The binder covered a long, largely helical surface of the FlgN protein from Aeoliella, where hydrophobic side chains lay among glutamines, glutamates and arginines.

Target sequence: MSSLATDNLAQLIRKKHQVLLQLRDIGLRQQQAVEAKATSTVLQLLGAKQHLIAALQMVERNLRPFQAEDPESRTWRNAEERAACARQQAECQQLLTEVMQLERDQEAKMVERRDQVAAQLRRANSAHQAASAYSQHRTPHSHAPISAPTAPPSHLDLSTGGR

Starting minibinder, 93 residues: GFLAYEFYLGDEEKPDAILTLGAEEGVIIIKLRLFGFIPRPVYIVLEDLDEAIEIYKLMKKNMPNLFKDVDDEKIEEVLEELEEEVEKAREEA

Predicted complex (target, then binder):
Amino acid sequence: MSSLATDNLAQLIRKKHQVLLQLRDIGLRQQQAVEAKATSTVLQLLGAKQHLIAALQMVERNLRPFQAEDPESRTWRNAEERAACARQQAECQQLLTEVMQLERDQEAKMVERRDQVAAQLRRANSAHQAASAYSQHRTPHSHAPISAPTAPPSHLDLSTGGR
Amino acid sequence: GFLAYEFYLGDEEKPDAILTLGAEEGVIIIKLRLFGFIPRPVYIVLEDLDEAIEIYKLMKKNMPNLFKDVDDEKIEEVLEELEEEVEKAREEA
């Protein structure tokens, strides 16, 4: 029984499918952890995600030569192996869509969390300033706008992280 | 109003992630963006320096290879500067 290039293709698609299933599982668990405000759990899941993304990158690199081929020129062991690989590839596309949607949803919730914490801290700071006005002579508030330097000259760019 | 510092993590020629430490809207932000597969940053919103240092340490514990070459003292210096910026912003709000 000879080795076929499509045996390697099918194995790569199977690996991709397994990685995407795990990424979806991580995304669902991360959703629950964000809702529960369990930051430590979010970081543990992020660590697991980092490994899975690296594995997916490896699989995608190994798939690159097959993407340049004419799919109709491939030799398969039989029609059943071809159909199974095609089904698994279609499932990969569905999983990718689900994972991407989970990632978008989580970013939105984290931005919402930022706004909530910022508002809470402003209220707490205003109460503290009122309470401590007796014990500190008021320092005149400087209003002068800083023209200028948007950042240290290195890789500073908050605008690239936003949308 | 922002102040932020970016650290490229992993291989200098082909980094695996960007860590952003920032002060924004009166809070400290830690963002981690993993490269590859259409990544979106994970934002972690922090109220003070002690929390920020603890979160940084936990990130490093969970992803040690990613932070292998990062100078922890530099990270802590940056977080101290960001706390000062955040406190200034809160007083002005």
């Amino acid at each position: 029984m000879s080795s076929l290039a499509t045996d390697n293709l099918a194995q790569l698609i199977r690996k991709k499918h397994q990685v995407l299933l795990q990424l979806r599982d991580i995304g669902l668990r991360q959703q629950q952890a964000v809702e529960a405000k369990a930051t430590s759990t979010v970081l543990q899941l992020l660590g697991a995600k980092q490994h899975l993304i690296a594995a997916l990158q490896m699989v995608e690199r190994n798939l690159r030569p097959f993407q340049a081929e004419d799919p109709e020129s491939r030799t398969w062991r039989n029609a059943e192996e071809r159909a199974a690989c095609a089904r698994q590839q279609a499932e990969c596309q569905q999983l990718l869509t689900e994972v991407m949607q989970l990632e978008r949803d989580q970013e939105a919730k984290m931005v919402e969390r930022r706004d909530q914490v910022a508002a809470q801290l402003r209220r707490a700071n205003s109460a503290h300033q009122a309470a401590s006005a007796y014990s500190q002579h008021r320092t005149p508030h400087s209003h002068a706008p800083i023209s200028a330097p948007t950042a240290p000259p290195s890789h500073l760019d908050l605008s690239t992280g936003g949308r | 109003g922002f102040l932020a510092y970016e650290f490229y993590l992993g291989d200098e020629e082909k980094p695996d992630a960007i860590l952003t430490l920032g002060a924004e809207e009166g809070v400290i932000i830690i963002k981690l963006r993993l490269f590859g597969f259409i990544p979106r940053p994970v934002y972690i919103v922090l109220e003070d320096l002690d929390e920020a240092i603890e979160i940084y340490k936990l990130m490093k514990k969970n992803m040690p290879n990613l932070f292998k070459d990062v100078d922890d003292e530099k990270i802590e210096e940056v977080l101290e500067e960001l706390e000062e910026e955040v406190e200034k912003a809160r007083e002005e709000a």

The binder's first helix rested on target L43, a loop reached the patch around target I53, L56 and L96, and the third and fourth strands followed the target helix from E103 to L121. All structures and effects described here came from computation, not from experiment.

## Step 1: Y8->H, V45->W and M63->V

Binder V45 lay against target R114 and V117, and M63 against target L46 and G47, while Y8 had no steady partner. Against the target, the variant was predicted to perform far worse than the starting design, which was retained. It could not be placed reliably. Tryptophan may have been too bulky, but its effect was not isolated.

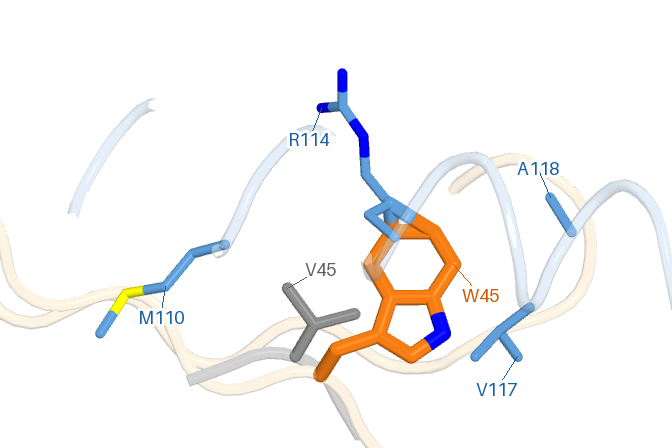
V45->W near target M110, R114, V117 and A118, with the old side chain gray, the new one orange and target residues blue. These views use one predicted model apiece and draw its polar contacts as dashes; the text counts only contacts that most of the models share.

## Step 2: F37->I

Binder loop residue F37 touched target I53, L56, L96 and V99. The replacement made the modelled interaction neither stronger nor weaker, and was not adopted. I37 met target L56 and E60, while binder I38 picked up target V99, perhaps compensating for the missing ring.

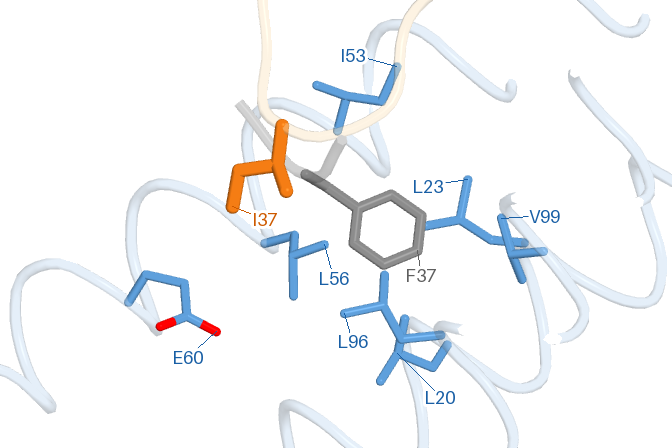
F37->I among target I53, L56, E60, L96 and V99.

## Step 3: L3->F, V27->I and F37->V

Binder L3 had no regular contact, V27 touched target A118 and L121, and F37 occupied its hydrophobic patch. The expected effect was weaker binding, and the set was discarded. F3 remained unengaged, I27 met target V117 and L121, and V37 kept only target L56. Binder V42 also lost target L46 and M110, so thinner hydrophobic coverage may have been responsible.

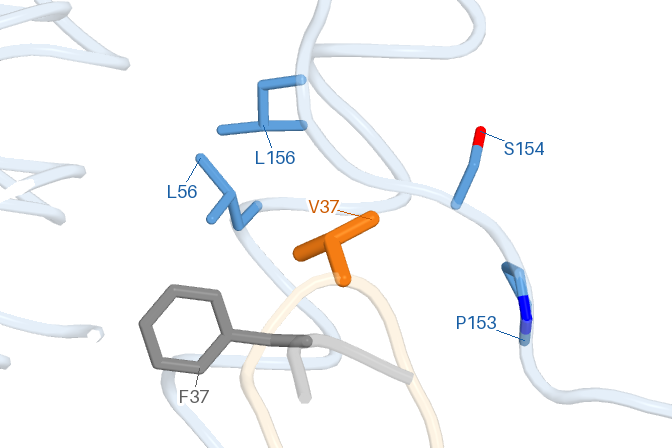
F37->V near target L56 and L156, with the old binder laid onto the new pose.

## Step 4: V27->I, L34->I and R40->T

Binder V27 lay against target A118 and L121, and L34 against target Q50 and I53. Binder R40 touched target E103 and R104 and formed a salt bridge with E107. Predicted binding improved greatly, and all three replacements were carried forward.

I27 now met target V117 and L121, and I34 met target L46 and Q50. T40 touched target E103 and hydrogen-bonded to Q50. Binder I38 gained target I53 and L96, and binder E25 reached target R122, although F37 lost target V99. The short threonine may have allowed a closer fit, but no single replacement could be credited.

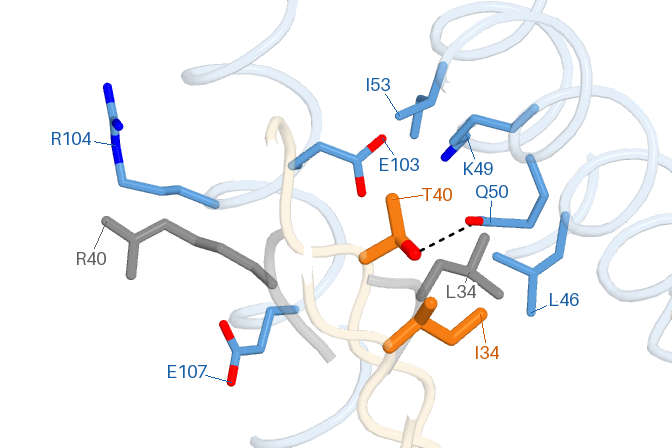
R40->T and L34->I with target L46, Q50, I53, E103 and E107.

## Step 5: A93->Q

The binder's C-terminal A93 rested on target N125. The sequence containing Q93 was computed to bind about as tightly as the best design so far, and was not kept. Glutamine touched the same residue, so its length apparently added little.

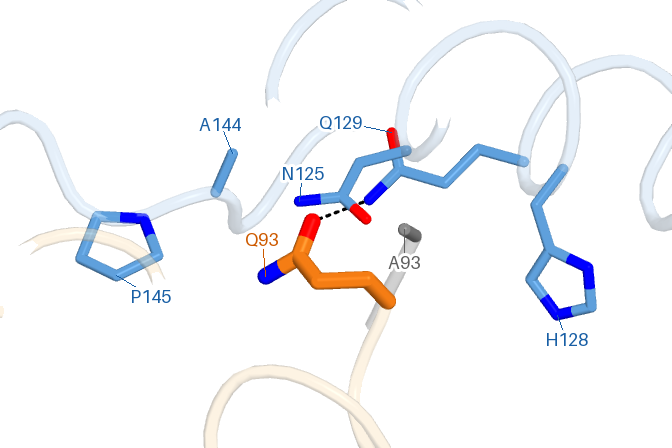
A93->Q near target N125, H128 and Q129.

## Step 6: E6->D, L9->F and L58->F

Binder E6 hydrogen-bonded to target S154, L9 had no stable partner, and L58, in the first helix, touched target S40 and L43. The variant was predicted to perform far worse than the best design so far, and was dropped. D6 lost the hydrogen bond, F9 made no lasting contact, and F58 kept leucine's partners. Aspartate's shorter reach or the added aromatic bulk could have been the cause.

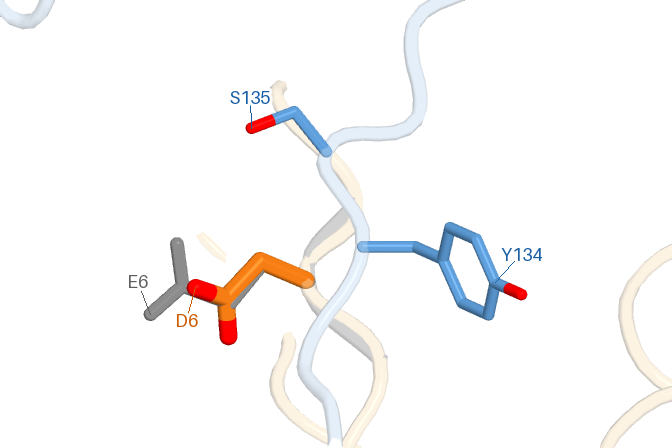
E6->D near target Y134 and S135, with the old binder laid onto the new pose.

## Step 7: L3->Y, I38->V and N62->W

Binder I38 sat among target I53, L96, V99 and M100, N62 touched target L43 and Q44, and L3 lacked a steady contact. Together, the replacements made the modelled interaction much weaker, and none was retained. Y3 found no partner and W62 kept the same neighbours, but V38 exchanged target I53 and L96 for E103. The hydrogen bond from binder T40 to target Q50 also disappeared, suggesting a disturbance beyond the loop.

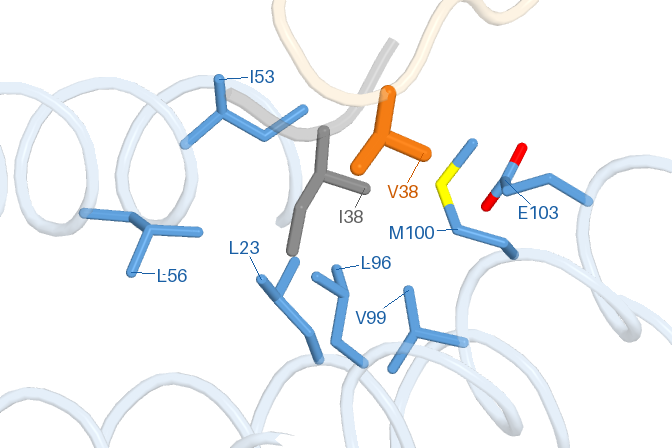
I38->V among target I53, L96, V99, M100 and E103.

## Step 8: P41->T

P41, in the binder's fourth strand, touched target E107. The expected effect of threonine was stronger binding, and this variant became the best design so far. T41 touched the same glutamate, so the contacts did not explain the gain. Threonine has the backbone NH that proline lacks and generally suits strands, which may have helped.

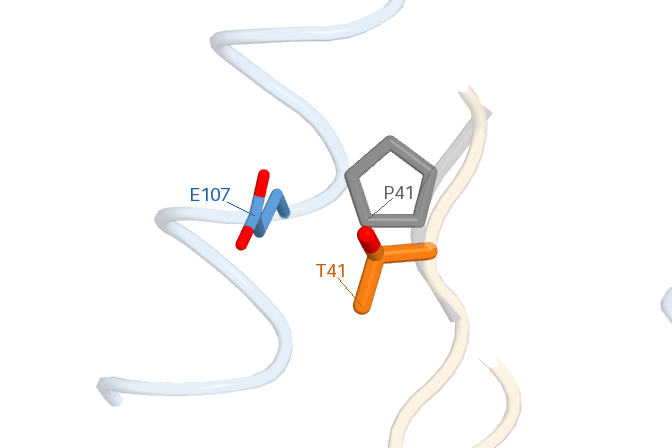
P41->T beside target E107.

## Step 9: F7->M and L32->E

Binder F7 had no consistent contact, and L32, in the third strand, only grazed target L46. Predicted binding deteriorated sharply, and both replacements were rejected. No reliable arrangement of the complex emerged. A charge in hydrophobic surroundings, or loss of the aromatic ring, may have unsettled the binder's fold.

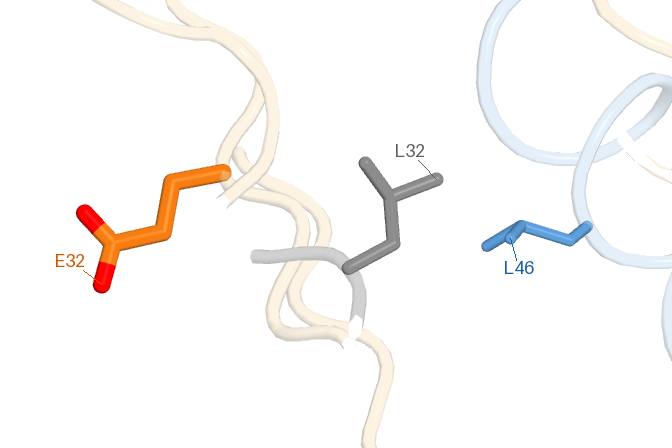
L32->E near target L46, with the variant laid onto the earlier design's pose.

## Step 10: E12->G and V45->I

Binder loop residue E12 brushed target T150, and V45 contacted target R114 and V117. The resulting sequence was computed to bind with essentially unchanged tightness, and was set aside. G12 had no steady partner and I45 kept only target V117. Either both changes were tolerated or their effects cancelled.

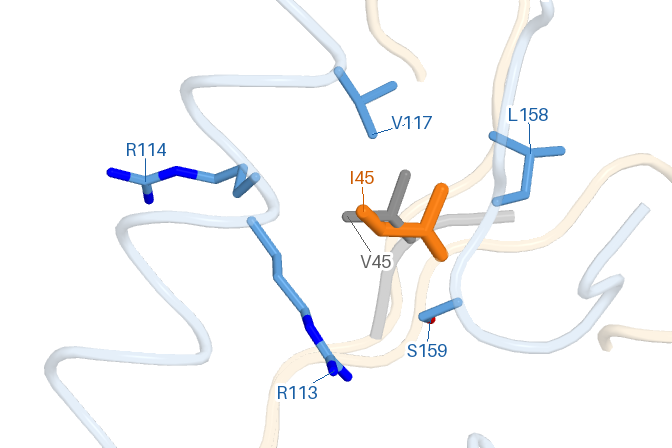
V45->I near target R113, R114 and V117.

## Step 11: L58->Q

Binder L58 lay against target S40 and L43. The variant was predicted to perform on par with the best design so far, and leucine stayed. Q58 hydrogen-bonded to target S40 but left L43, plausibly an even trade of hydrophobic for polar contact.

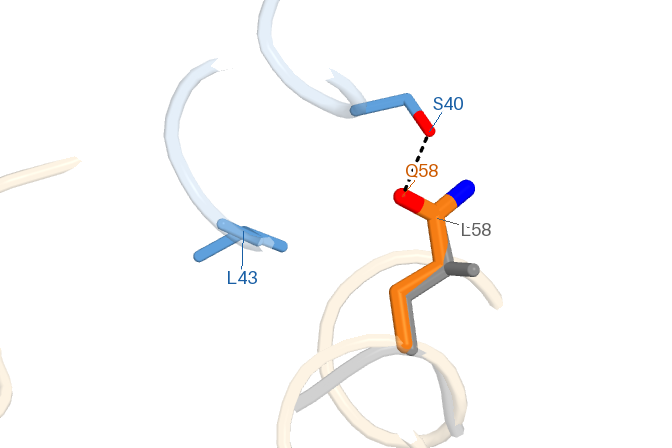
L58->Q beside target S40 and L43.

## Step 12: I29->V and I38->D

Binder I29 touched target R114, and I38 occupied the patch of target I53, L96, V99 and M100. The pair made the modelled interaction far weaker and was discarded. The binder sat differently: V29 lost its contact, and D38 formed a salt bridge with target K49 instead. A carboxylate is costly to bury and probably could not occupy the patch, though V29 may have contributed.

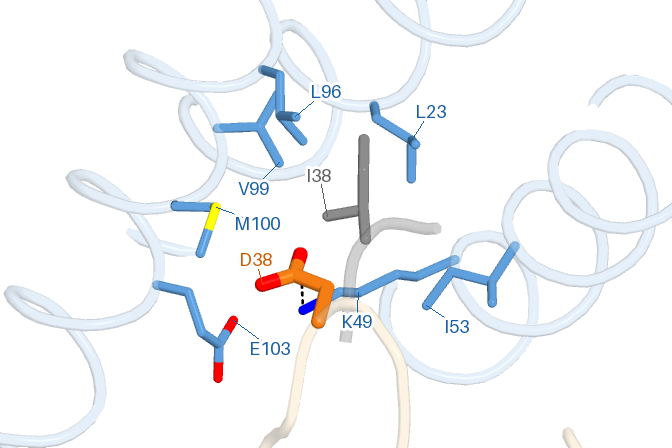
I38->D with target K49, I53, L96, V99 and M100.

## Step 13: A93->L

In the best design so far, binder A93 only skimmed target N125 and H128. Leucine was expected to leave binding neither stronger nor weaker, and was not adopted. L93 rested on target N125 and made a backbone hydrogen bond to Q129, but binder I27 lost target V117, possibly offsetting the gain.

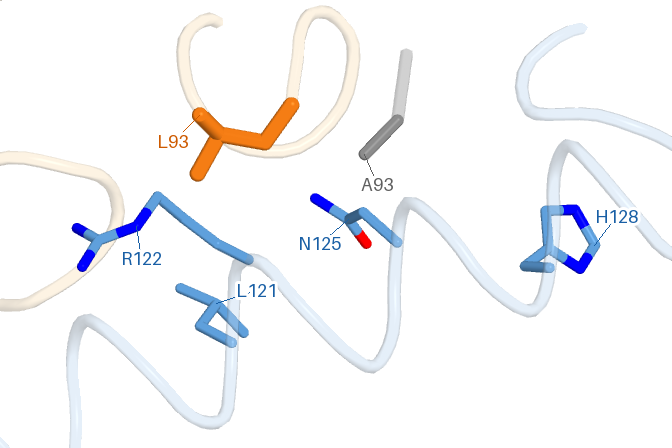
A93->L near target L121, R122, N125 and H128.

## Step 14: A93->N

The same alanine, in marginal contact with target N125 and H128, became asparagine. Predicted binding remained comparable, so alanine stayed. N93 hydrogen-bonded to target N125, and binder Y43 to target R114. Such bonds may add little where water competes for them.

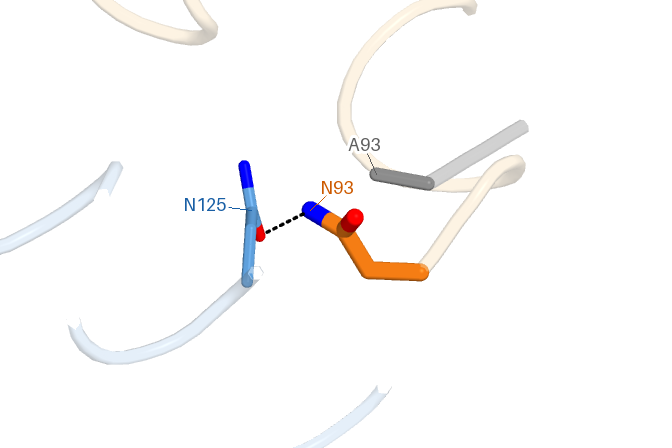
A93->N beside target N125, with the old binder laid onto the new pose.

## Step 15: F37->I and Y43->V

Binder F37 by now touched target L56 and E60, while Y43, in the fourth strand, covered target M110, V111 and R114. The sequence containing both replacements was predicted to bind more tightly, and was kept. I37 met target I53, L56 and Q57, and V43 retained only target R114. Because F37->I alone had been neutral in the starting design, the gain could have come from the strand-favoring valine, the changed surroundings of the loop, or both.

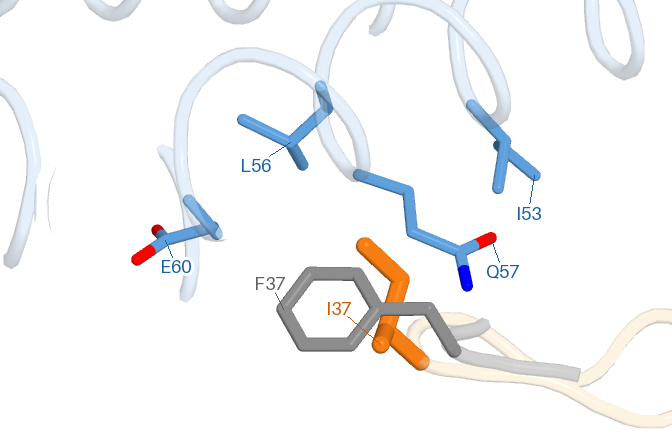
F37->I among target I53, L56, Q57 and E60.

## The resulting interface

The best design overall carried V27->I, L34->I, F37->I, R40->T, P41->T and Y43->V. Its interface was modelled with confidence, and its predicted binding was far better than at the start.

Final sequence: GFLAYEFYLGDEEKPDAILTLGAEEGIIIIKLRIFGIIPTTVVIVLEDLDEAIEIYKLMKKNMPNLFKDVDDEKIEEVLEELEEEVEKAREEA

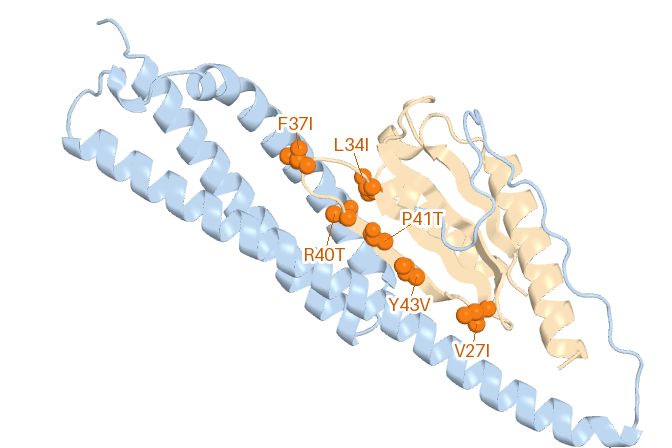
The final complex, with the target pale blue, the binder pale orange and side chains that differ from the start as orange spheres.

The predictions favored compact, beta-branched side chains along the binder's strands: I27 against target V117 and L121, I34 against target L46 and Q50, T40 offering a hydroxyl to target Q50, T41 beside target E107, and V43 against target R114. Only the benefit of T41 was shown in isolation. In the loop, they favored hydrophobic residues, with I37 on target L56 and I38 among target I53, L96, V99 and M100.

Unchanged aliphatic residues supported these positions. Binder I29, V42 and V45 lined the target helix from M110 to V117, while binder I44, I55, L58 and M59 surrounded target L43. Position 58 also accepted glutamine, and position 93 was indifferent to every residue tried.

The predictions disfavored variants that put acidic residues at binder positions 32 or 38, shortened 37 or 38 to valine, or placed large aromatics at 45, 58 or 62, although each of these came with other replacements. Overall, they favored close hydrophobic coverage over simply adding hydrogen bonds or salt bridges.